A site that mixes exposed hydrocarbon with charges of both signs asks a binder to cover greasy side chains without stranding the polar groups beside them. Here that surface, mostly helical with adjoining strand and loop, belonged to a Pseudomonas acyl-CoA thioesterase, and the binder was a nanobody. All structures and changes in binding were computed, not measured.

Target sequence: MEFTYRGVVYPAQTDAMGHMTVQYYVAAFDQAFWHFIASLGYHPDWRNSKGEGWADVKYVINYSSELKVGDLFSVRSQVVKVGNSSLVTHHDLLNIEGQICADIEMTSVYFNLTKRESMSLPDAVRINAGSALLKQQ

Starting nanobody: QVQLQESGGGLVQAGGSLRLSCAASGTVSINDLMGWYRQAPGKEREFVATITGRGSTKYADSVKGRFTISRDNAKNTVYLQMNSLKPEDTAVYYCAVLNVDRNGPIYWGQGTQVTVSS

Computed backbone of the complex, before any changes:
């Protein structure tokens, strides 16, 4: 798995009990996803230059432990599945002690933004994601 | 189901060359990845190279510049040209297919032995 995001819990991200709220776990995973997909060969400029991007289809999230104001966390990511137009990715949010505080499985579809329809993965993403999946075997 | 048959392994002197072939039977499409992995005795299986049906390739750092992967889509066959072989390349070499059109099953061959003598 590759480390794809790091953060700290700010007071504005917590509830009255001082615990990070669920939207900020999702925000951290979303940040990790974009860094991960870039490492697999997607360039953010393609949204504008090619009209191509990603649509989120499904998230499955488990919350295991709370994070409090000032806690440091990191996210690590891996490929779970490679389809013709889709990826399934998994991300762990870890505290400084290496414990998993939350995890997500994301199903994402490569998308023609102009036509609003799915399309085949870019070949660069396919080779990098597929190779990463094969290495995990 | 995809079945894979490797061939072309053998004994070779350091500095020599070998060409491995792997023929796939069953359904393999242009979207699927084909690749080579290797396993030395007592070690975990390690990545060597992969290729898409459109020709994009990826290599392990340890083989870049010495090994070349290629693919014949009409024959559903992947090749590994191994040049400048070193004793460290001694391993069982496995062919693999990631079948993306069938939502990601991975198929492995039985392996072919490559032995590089010093």
């Amino acid at each position: 798995m590759e480390f794809t995001y790091r953060g700290v819990v700010y007071p504005a991200q917590t509830d009255a009990m001082g615990h990070m709220t669920v939207q900020y776990y999702v925000a951290a995973f979303d940040q990790a996803f974009w860094h991960f997909i870039a490492s697999l060969g997607y360039h953010p400029d393609w949204r504008n230059s090619k009209g191509e991007g990603w649509a989120d289809v499904k998230y499955v999230i488990n919350y295991s432990s709370e994070l409090k104001v000032g806690d440091l966390f990191s996210v690590r990511s891996q490929v779970v599945k490679v389809g013709n137009s889709s990826l399934v990715t998994h991300h762990d949010l870890l505290n400084i002690e290496g414990q998993i505080c939350a995890d997500i499985e994301m199903t994402s579809v490569y998308f023609n933004l102009t036509k609003r329809e799915s399309m085949s993965l870019p070949d660069a993403v396919r080779i990098n994601a597929g190779s990463a999946l094969l290495k995990q075997q | 189901q995809v079945q894979l048959q490797e061939s072309g392994g053998g004994l070779v002197q350091a500095g020599g060359s070998l060409r491995l072939s792997c023929a796939a039977s069953g359904t393999v499409s242009i979207n699927d990845l084909m690749g080579w992995y290797r396993q030395a005795p007592g070690k975990e299986r390690e990545f060597v190279a992969t290729i898409t049906g459109r020709g994009s390739t990826k290599y392990a750092d340890s083989v870049k510049g010495r090994f070349t992967i290629s693919r014949d889509n009409a024959k559903n066959t992947v090749y590994l040209q191994m040049n400048s072989l070193k004793p460290e390349d001694t391993a069982v070499y496995y062919c693999a297919v990631l079948n993306v059109d069938r939502n990601g099953p991975i198929y492995w061959g039985q392996g072919t032995q490559v032995t590089v003598s010093s």

Numbering ran sequentially along each chain, without an antibody scheme.

## Mutant 1: R54E

Against the target, R54E made for a far worse predicted binder than the starting design. In CDR2, Arg54 had rested on the target's Asp123, near the like charge of its Arg126. Glutamate left no reliable pose; repulsion from Asp123 may have outweighed any attraction to Arg126.

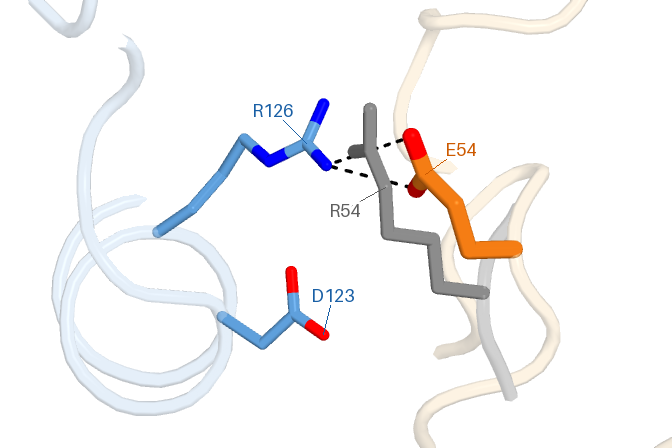
R54E, with the old side chain gray, the new one orange, and target Asp123 and Arg126 blue. Each close-up shows one of several predicted models, with close polar atoms joined by dashes; the discussion ignores those that don't recur across predictions.

## Mutant 2: T50N and K58Y

Predicted affinity with T50N and K58Y was compromised. In CDR2, Thr50 had hydrogen-bonded to target Ser131, and Lys58 to target Asn128. The mutant could not be placed confidently. Both new side chains could form hydrogen bonds, but perhaps with unsuitable geometry.

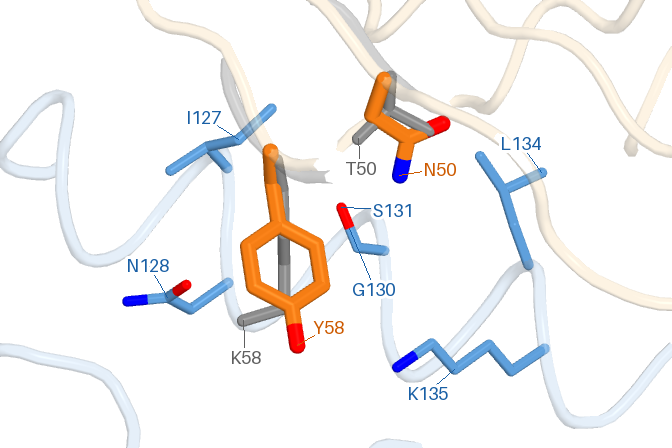
T50N and K58Y laid onto the earlier pose, near target Ile127, Asn128 and Ser131.

## Mutant 3: T57L and D101S

In the T57L and D101S mutant, modelled recognition was far poorer than in the starting design. Thr57 in CDR2 had only grazed target Ile127, as Asp101 in CDR3 had target Asn84. No dependable pose emerged, and such light contacts did not explain the loss.

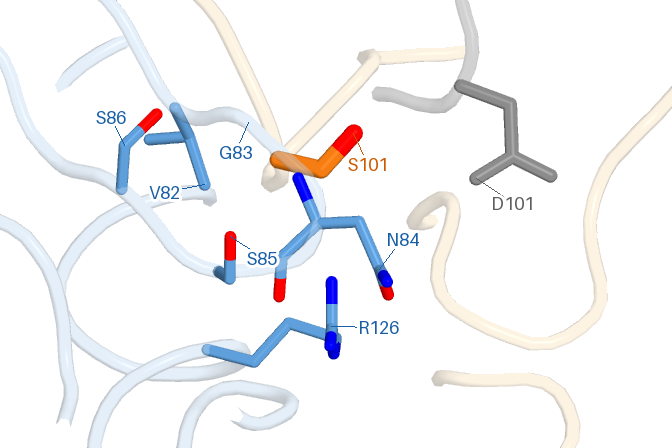
D101S laid onto the earlier pose, near target Gly83, Asn84 and Ser85.

## Mutant 4: V100A and N103D

V100A with N103D made for a better predicted binder, which became the current lead. In CDR3, Ala100 kept valine's contact with target Gly83 but gave up Val82, while Asp103 only brushed target Lys81, against which asparagine had packed. The backbone of binder Asn31 gained a hydrogen bond to target Arg126. Reduced bulk or complementary charge may have helped, but neither replacement was tested alone.

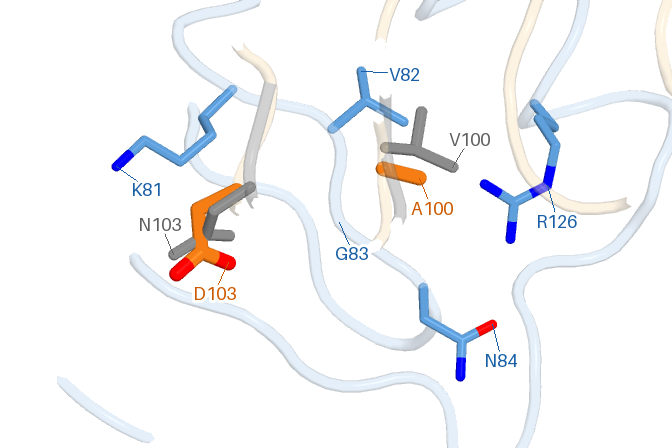
V100A and N103D beside target Lys81, Val82 and Gly83.

## Mutant 5: L98Y

Computed affinity for L98Y was improved, and the replacement joined the current lead. Leu98 in CDR3 had lain against target Gly130, Leu133 and Leu134. Tyrosine kept both leucine contacts and reached target Val82, packing against it and hydrogen-bonding to its backbone. A ring with a polar tip apparently suited this hydrophobic patch edged by backbone. Elsewhere, binder Asn31 gained a hydrogen bond to target Arg126, while binder Tyr37 and Thr50 lost bonds to target Lys135 and Ser131.

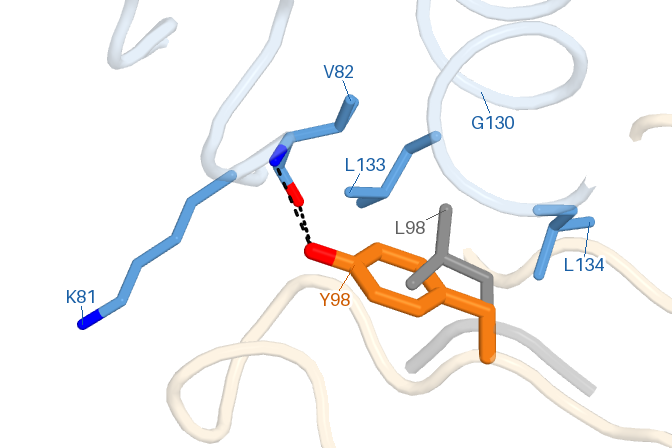
L98Y among target Val82, Gly130, Leu133 and Leu134.

## Mutant 6: N31R and T52Y

With N31R and T52Y, predicted recognition was far poorer than in the current lead. Asn31 in CDR1 had hydrogen-bonded to target Asn84 and Arg126, and Thr52 in CDR2 to target Asp123. No convincing complex formed, possibly because large side chains crowded these short polar links.

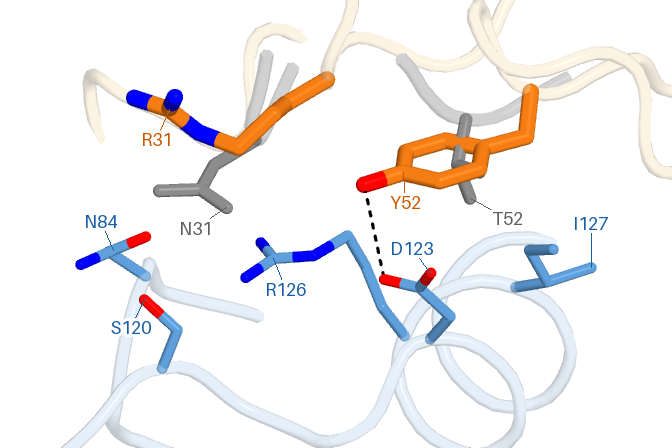
N31R and T52Y with target Asn84, Asp123 and Arg126.

## Mutant 7: R54E

R54E, now applied to the current lead, again made for a far worse predicted binder. Binder Arg54 had still leaned on target Asp123, and glutamate again left the pose unresolved. The CDR3 changes evidently did not make an acid tolerable here.

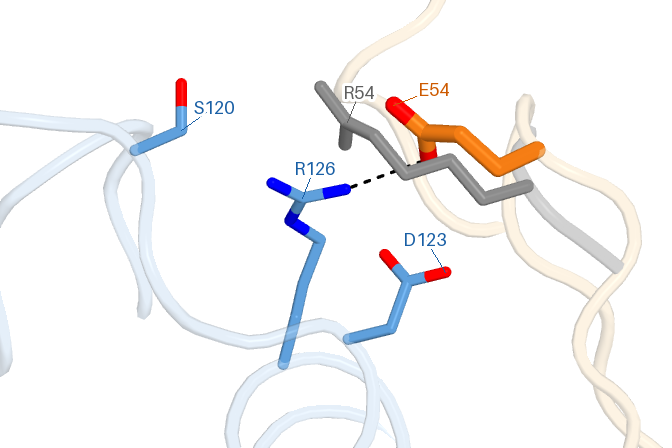
R54E near target Ser120, Asp123 and Arg126.

## Mutant 8: G55I and A100V

Expected affinity with G55I and A100V was severely compromised. Gly55 in CDR2 had skimmed target Asp123, whereas isoleucine found no steady partner. Binder Val100 touched target Gly83 and Asn84, but binder Asn31 lost its hydrogen bonds to target Arg126. Either added bulk at position 100 or the loss of glycine's backbone freedom could have been responsible.

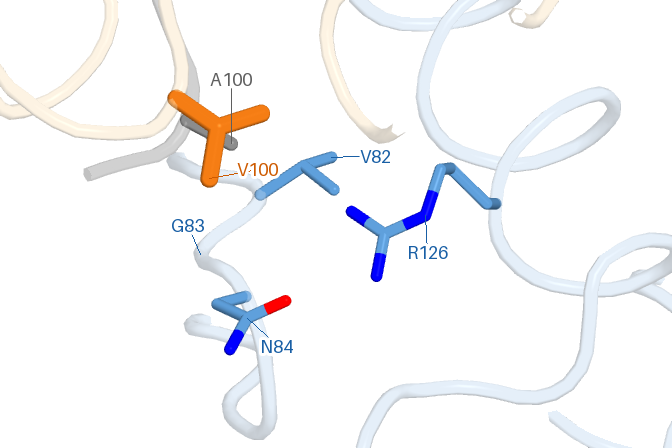
A100V beside target Gly83, Asn84 and Arg126.

## Mutant 9: S56R and D101E

In the S56R and D101E mutant, computed recognition fell far below that of the current lead. Ser56 in CDR2 had hydrogen-bonded to target Asp123 and packed against Ile127, while binder Asp101 scarcely met the target. The new placement was uncertain. Arginine may have been too long for serine's niche, though the two effects were not separated.

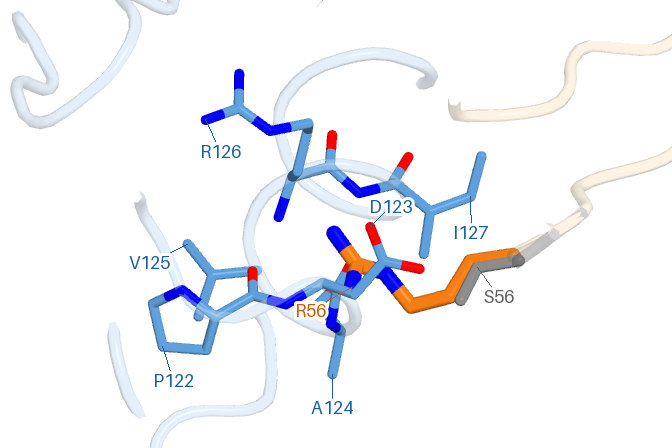
S56R laid onto the earlier pose, near target Asp123, Ala124 and Ile127.

## Mutant 10: R54S

R54S made for a far worse modelled binder. Serine exchanged arginine's packing on target Asp123 for a hydrogen bond and removed the like charge near target Arg126. However, binder Asn31 lost a hydrogen bond to Arg126, and binder Phe47 left target Leu134. The new bond apparently could not substitute for arginine's reach and charge.

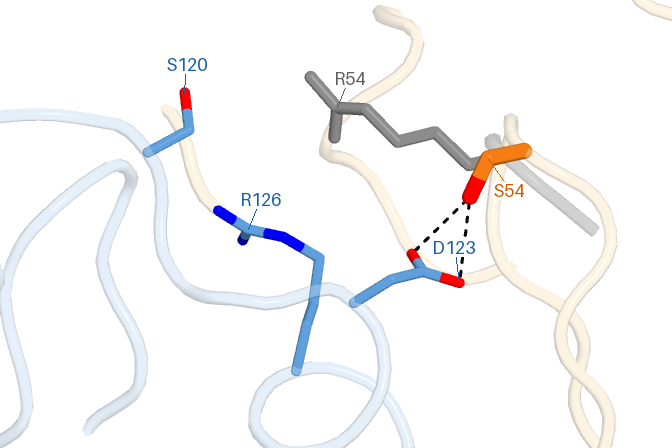
R54S near target Ser120, Asp123 and Arg126.

## Mutant 11: A100M

Predicted affinity for A100M was badly compromised. Methionine lay against target Val82 and Arg126 instead of Gly83, and binder Asn31 lost its side-chain bond to Arg126. Contacts regained elsewhere did not compensate. This single replacement suggested that bulk here disturbed the neighbouring polar network.

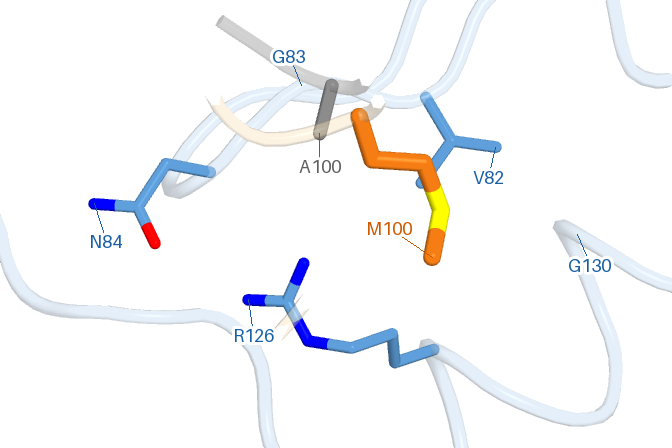
A100M with target Val82, Gly83 and Arg126.

## Mutant 12: R54K and A100K

With R54K and A100K, modelled recognition was far poorer than in the current lead. The original residues had met target Asp123 and Gly83, respectively, and the mutant found no trustworthy pose. Lysine preserved the charge at position 54, but at 100 it probably brought bulk and like charge toward target Arg126.

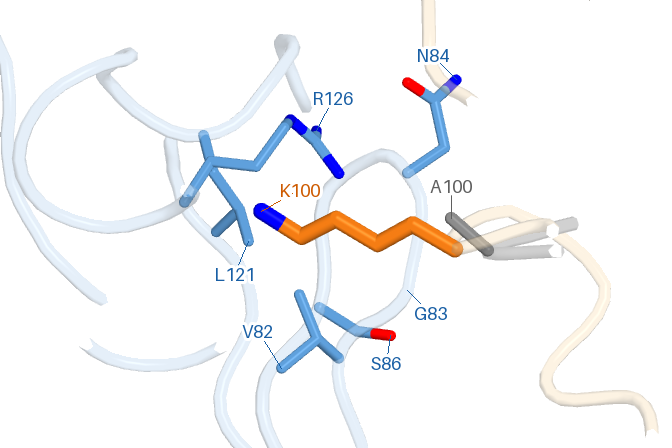
A100K laid onto the earlier pose, near target Gly83, Asn84 and Arg126.

## Mutant 13: R54Y

Against the target, R54Y made for a far worse predicted binder. Tyrosine still packed against target Asp123, so contacts alone did not explain the drop. Like serine and glutamate, it lacked a positive charge to offer that carboxylate, a plausible common cause.

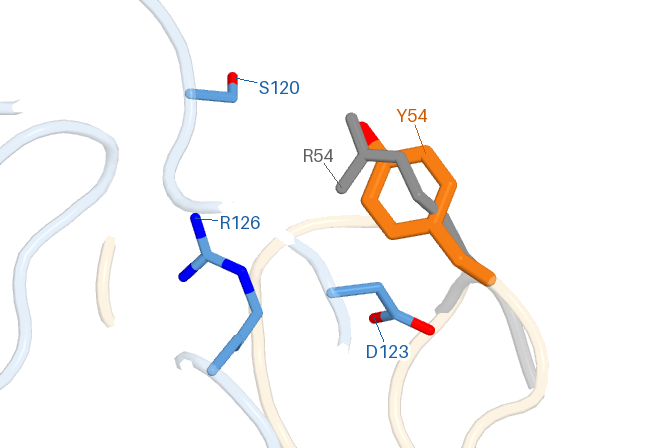
R54Y near target Ser120, Asp123 and Arg126.

## Mutant 14: Y59D and N99L

Computed affinity with Y59D and N99L was improved, and both entered the current lead. Neither position 59 in CDR2 nor 99 in CDR3 held a steady target contact, before or after. Framework Tyr37 newly touched target Gln137, hinting at an indirect effect, but the cause remained unclear.

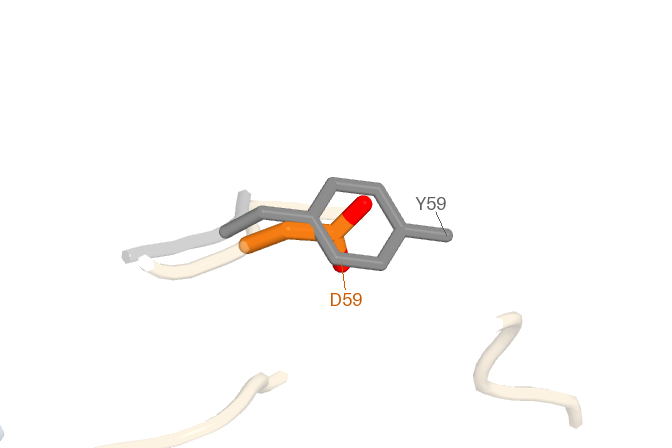
Y59D, with no target residue close enough to be drawn.

## Mutant 15: T57F

In the T57F mutant, predicted recognition was about equal to that of the current lead, which was retained. Like threonine, phenylalanine only grazed target Ile127, and added packing by binder Leu33 and Asp103 brought no clear benefit. This tolerance cast suspicion on D101S in mutant 3, without proving it responsible.

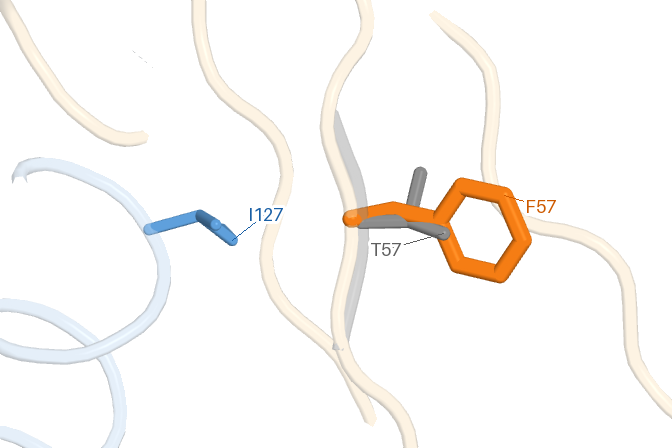
T57F beside target Ile127.

## Mutant 16: N31R

N31R alone made for a far worse predicted binder. Binder Asn31 had bridged target Asn84 and Arg126 through hydrogen bonds, and arginine left no credible pose. A long cation probably suited neither the space nor the charge of Arg126, which could also have sufficed to sink mutant 6.

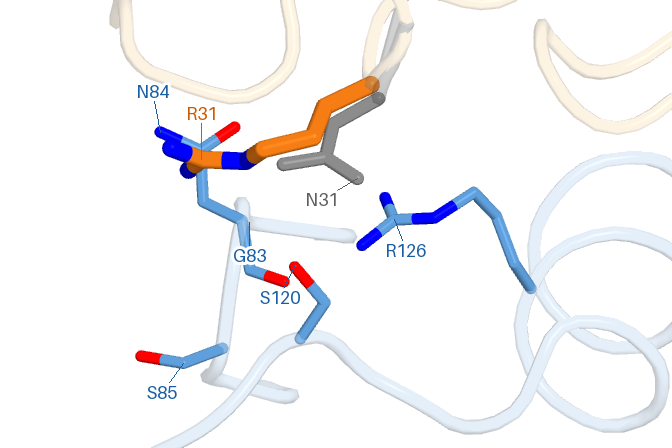
N31R laid onto the earlier pose, near target Asn84 and Arg126.

## The final design

The best design carried Y59D, L98Y, N99L, V100A and N103D. It was predicted to bind far better than the start, with a confidently modelled interface.

Final sequence: QVQLQESGGGLVQAGGSLRLSCAASGTVSINDLMGWYRQAPGKEREFVATITGRGSTKDADSVKGRFTISRDNAKNTVYLQMNSLKPEDTAVYYCAVYLADRDGPIYWGQGTQVTVSS

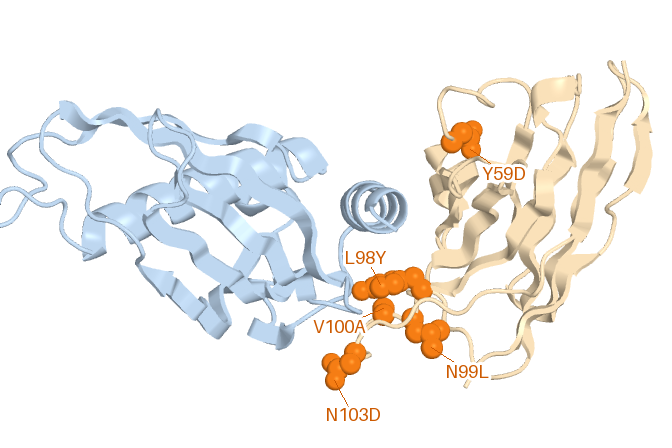
The final complex, target pale blue and binder pale orange, with side chains that differ from the start as orange spheres.

The predictions favored compact polar residues at the charged end of the site: binder Asn31 between target Asn84 and Arg126, and binder Thr52 and Ser56 bonding to target Asp123. Binder Arg54 was preferred beside that aspartate despite the nearby like charge, and binder Lys58 reached target Asn128.

Over the hydrophobic patch, they favored binder Tyr98, covering target Leu133 and Leu134 while bonding to the Val82 backbone. Binder Tyr37, Phe47, Thr50 and Ile106 also surrounded Leu134. A small Ala100 suited target Gly83, and binder Asp103 finished in a salt bridge with target Lys81.

They disfavored arginine at binder position 31, bulk at 100, and acidic or neutral replacements at 54. Changes at 50, 52, 55, 56, 58 and 101 also fared poorly, but only in pairs, so their individual costs remained unknown.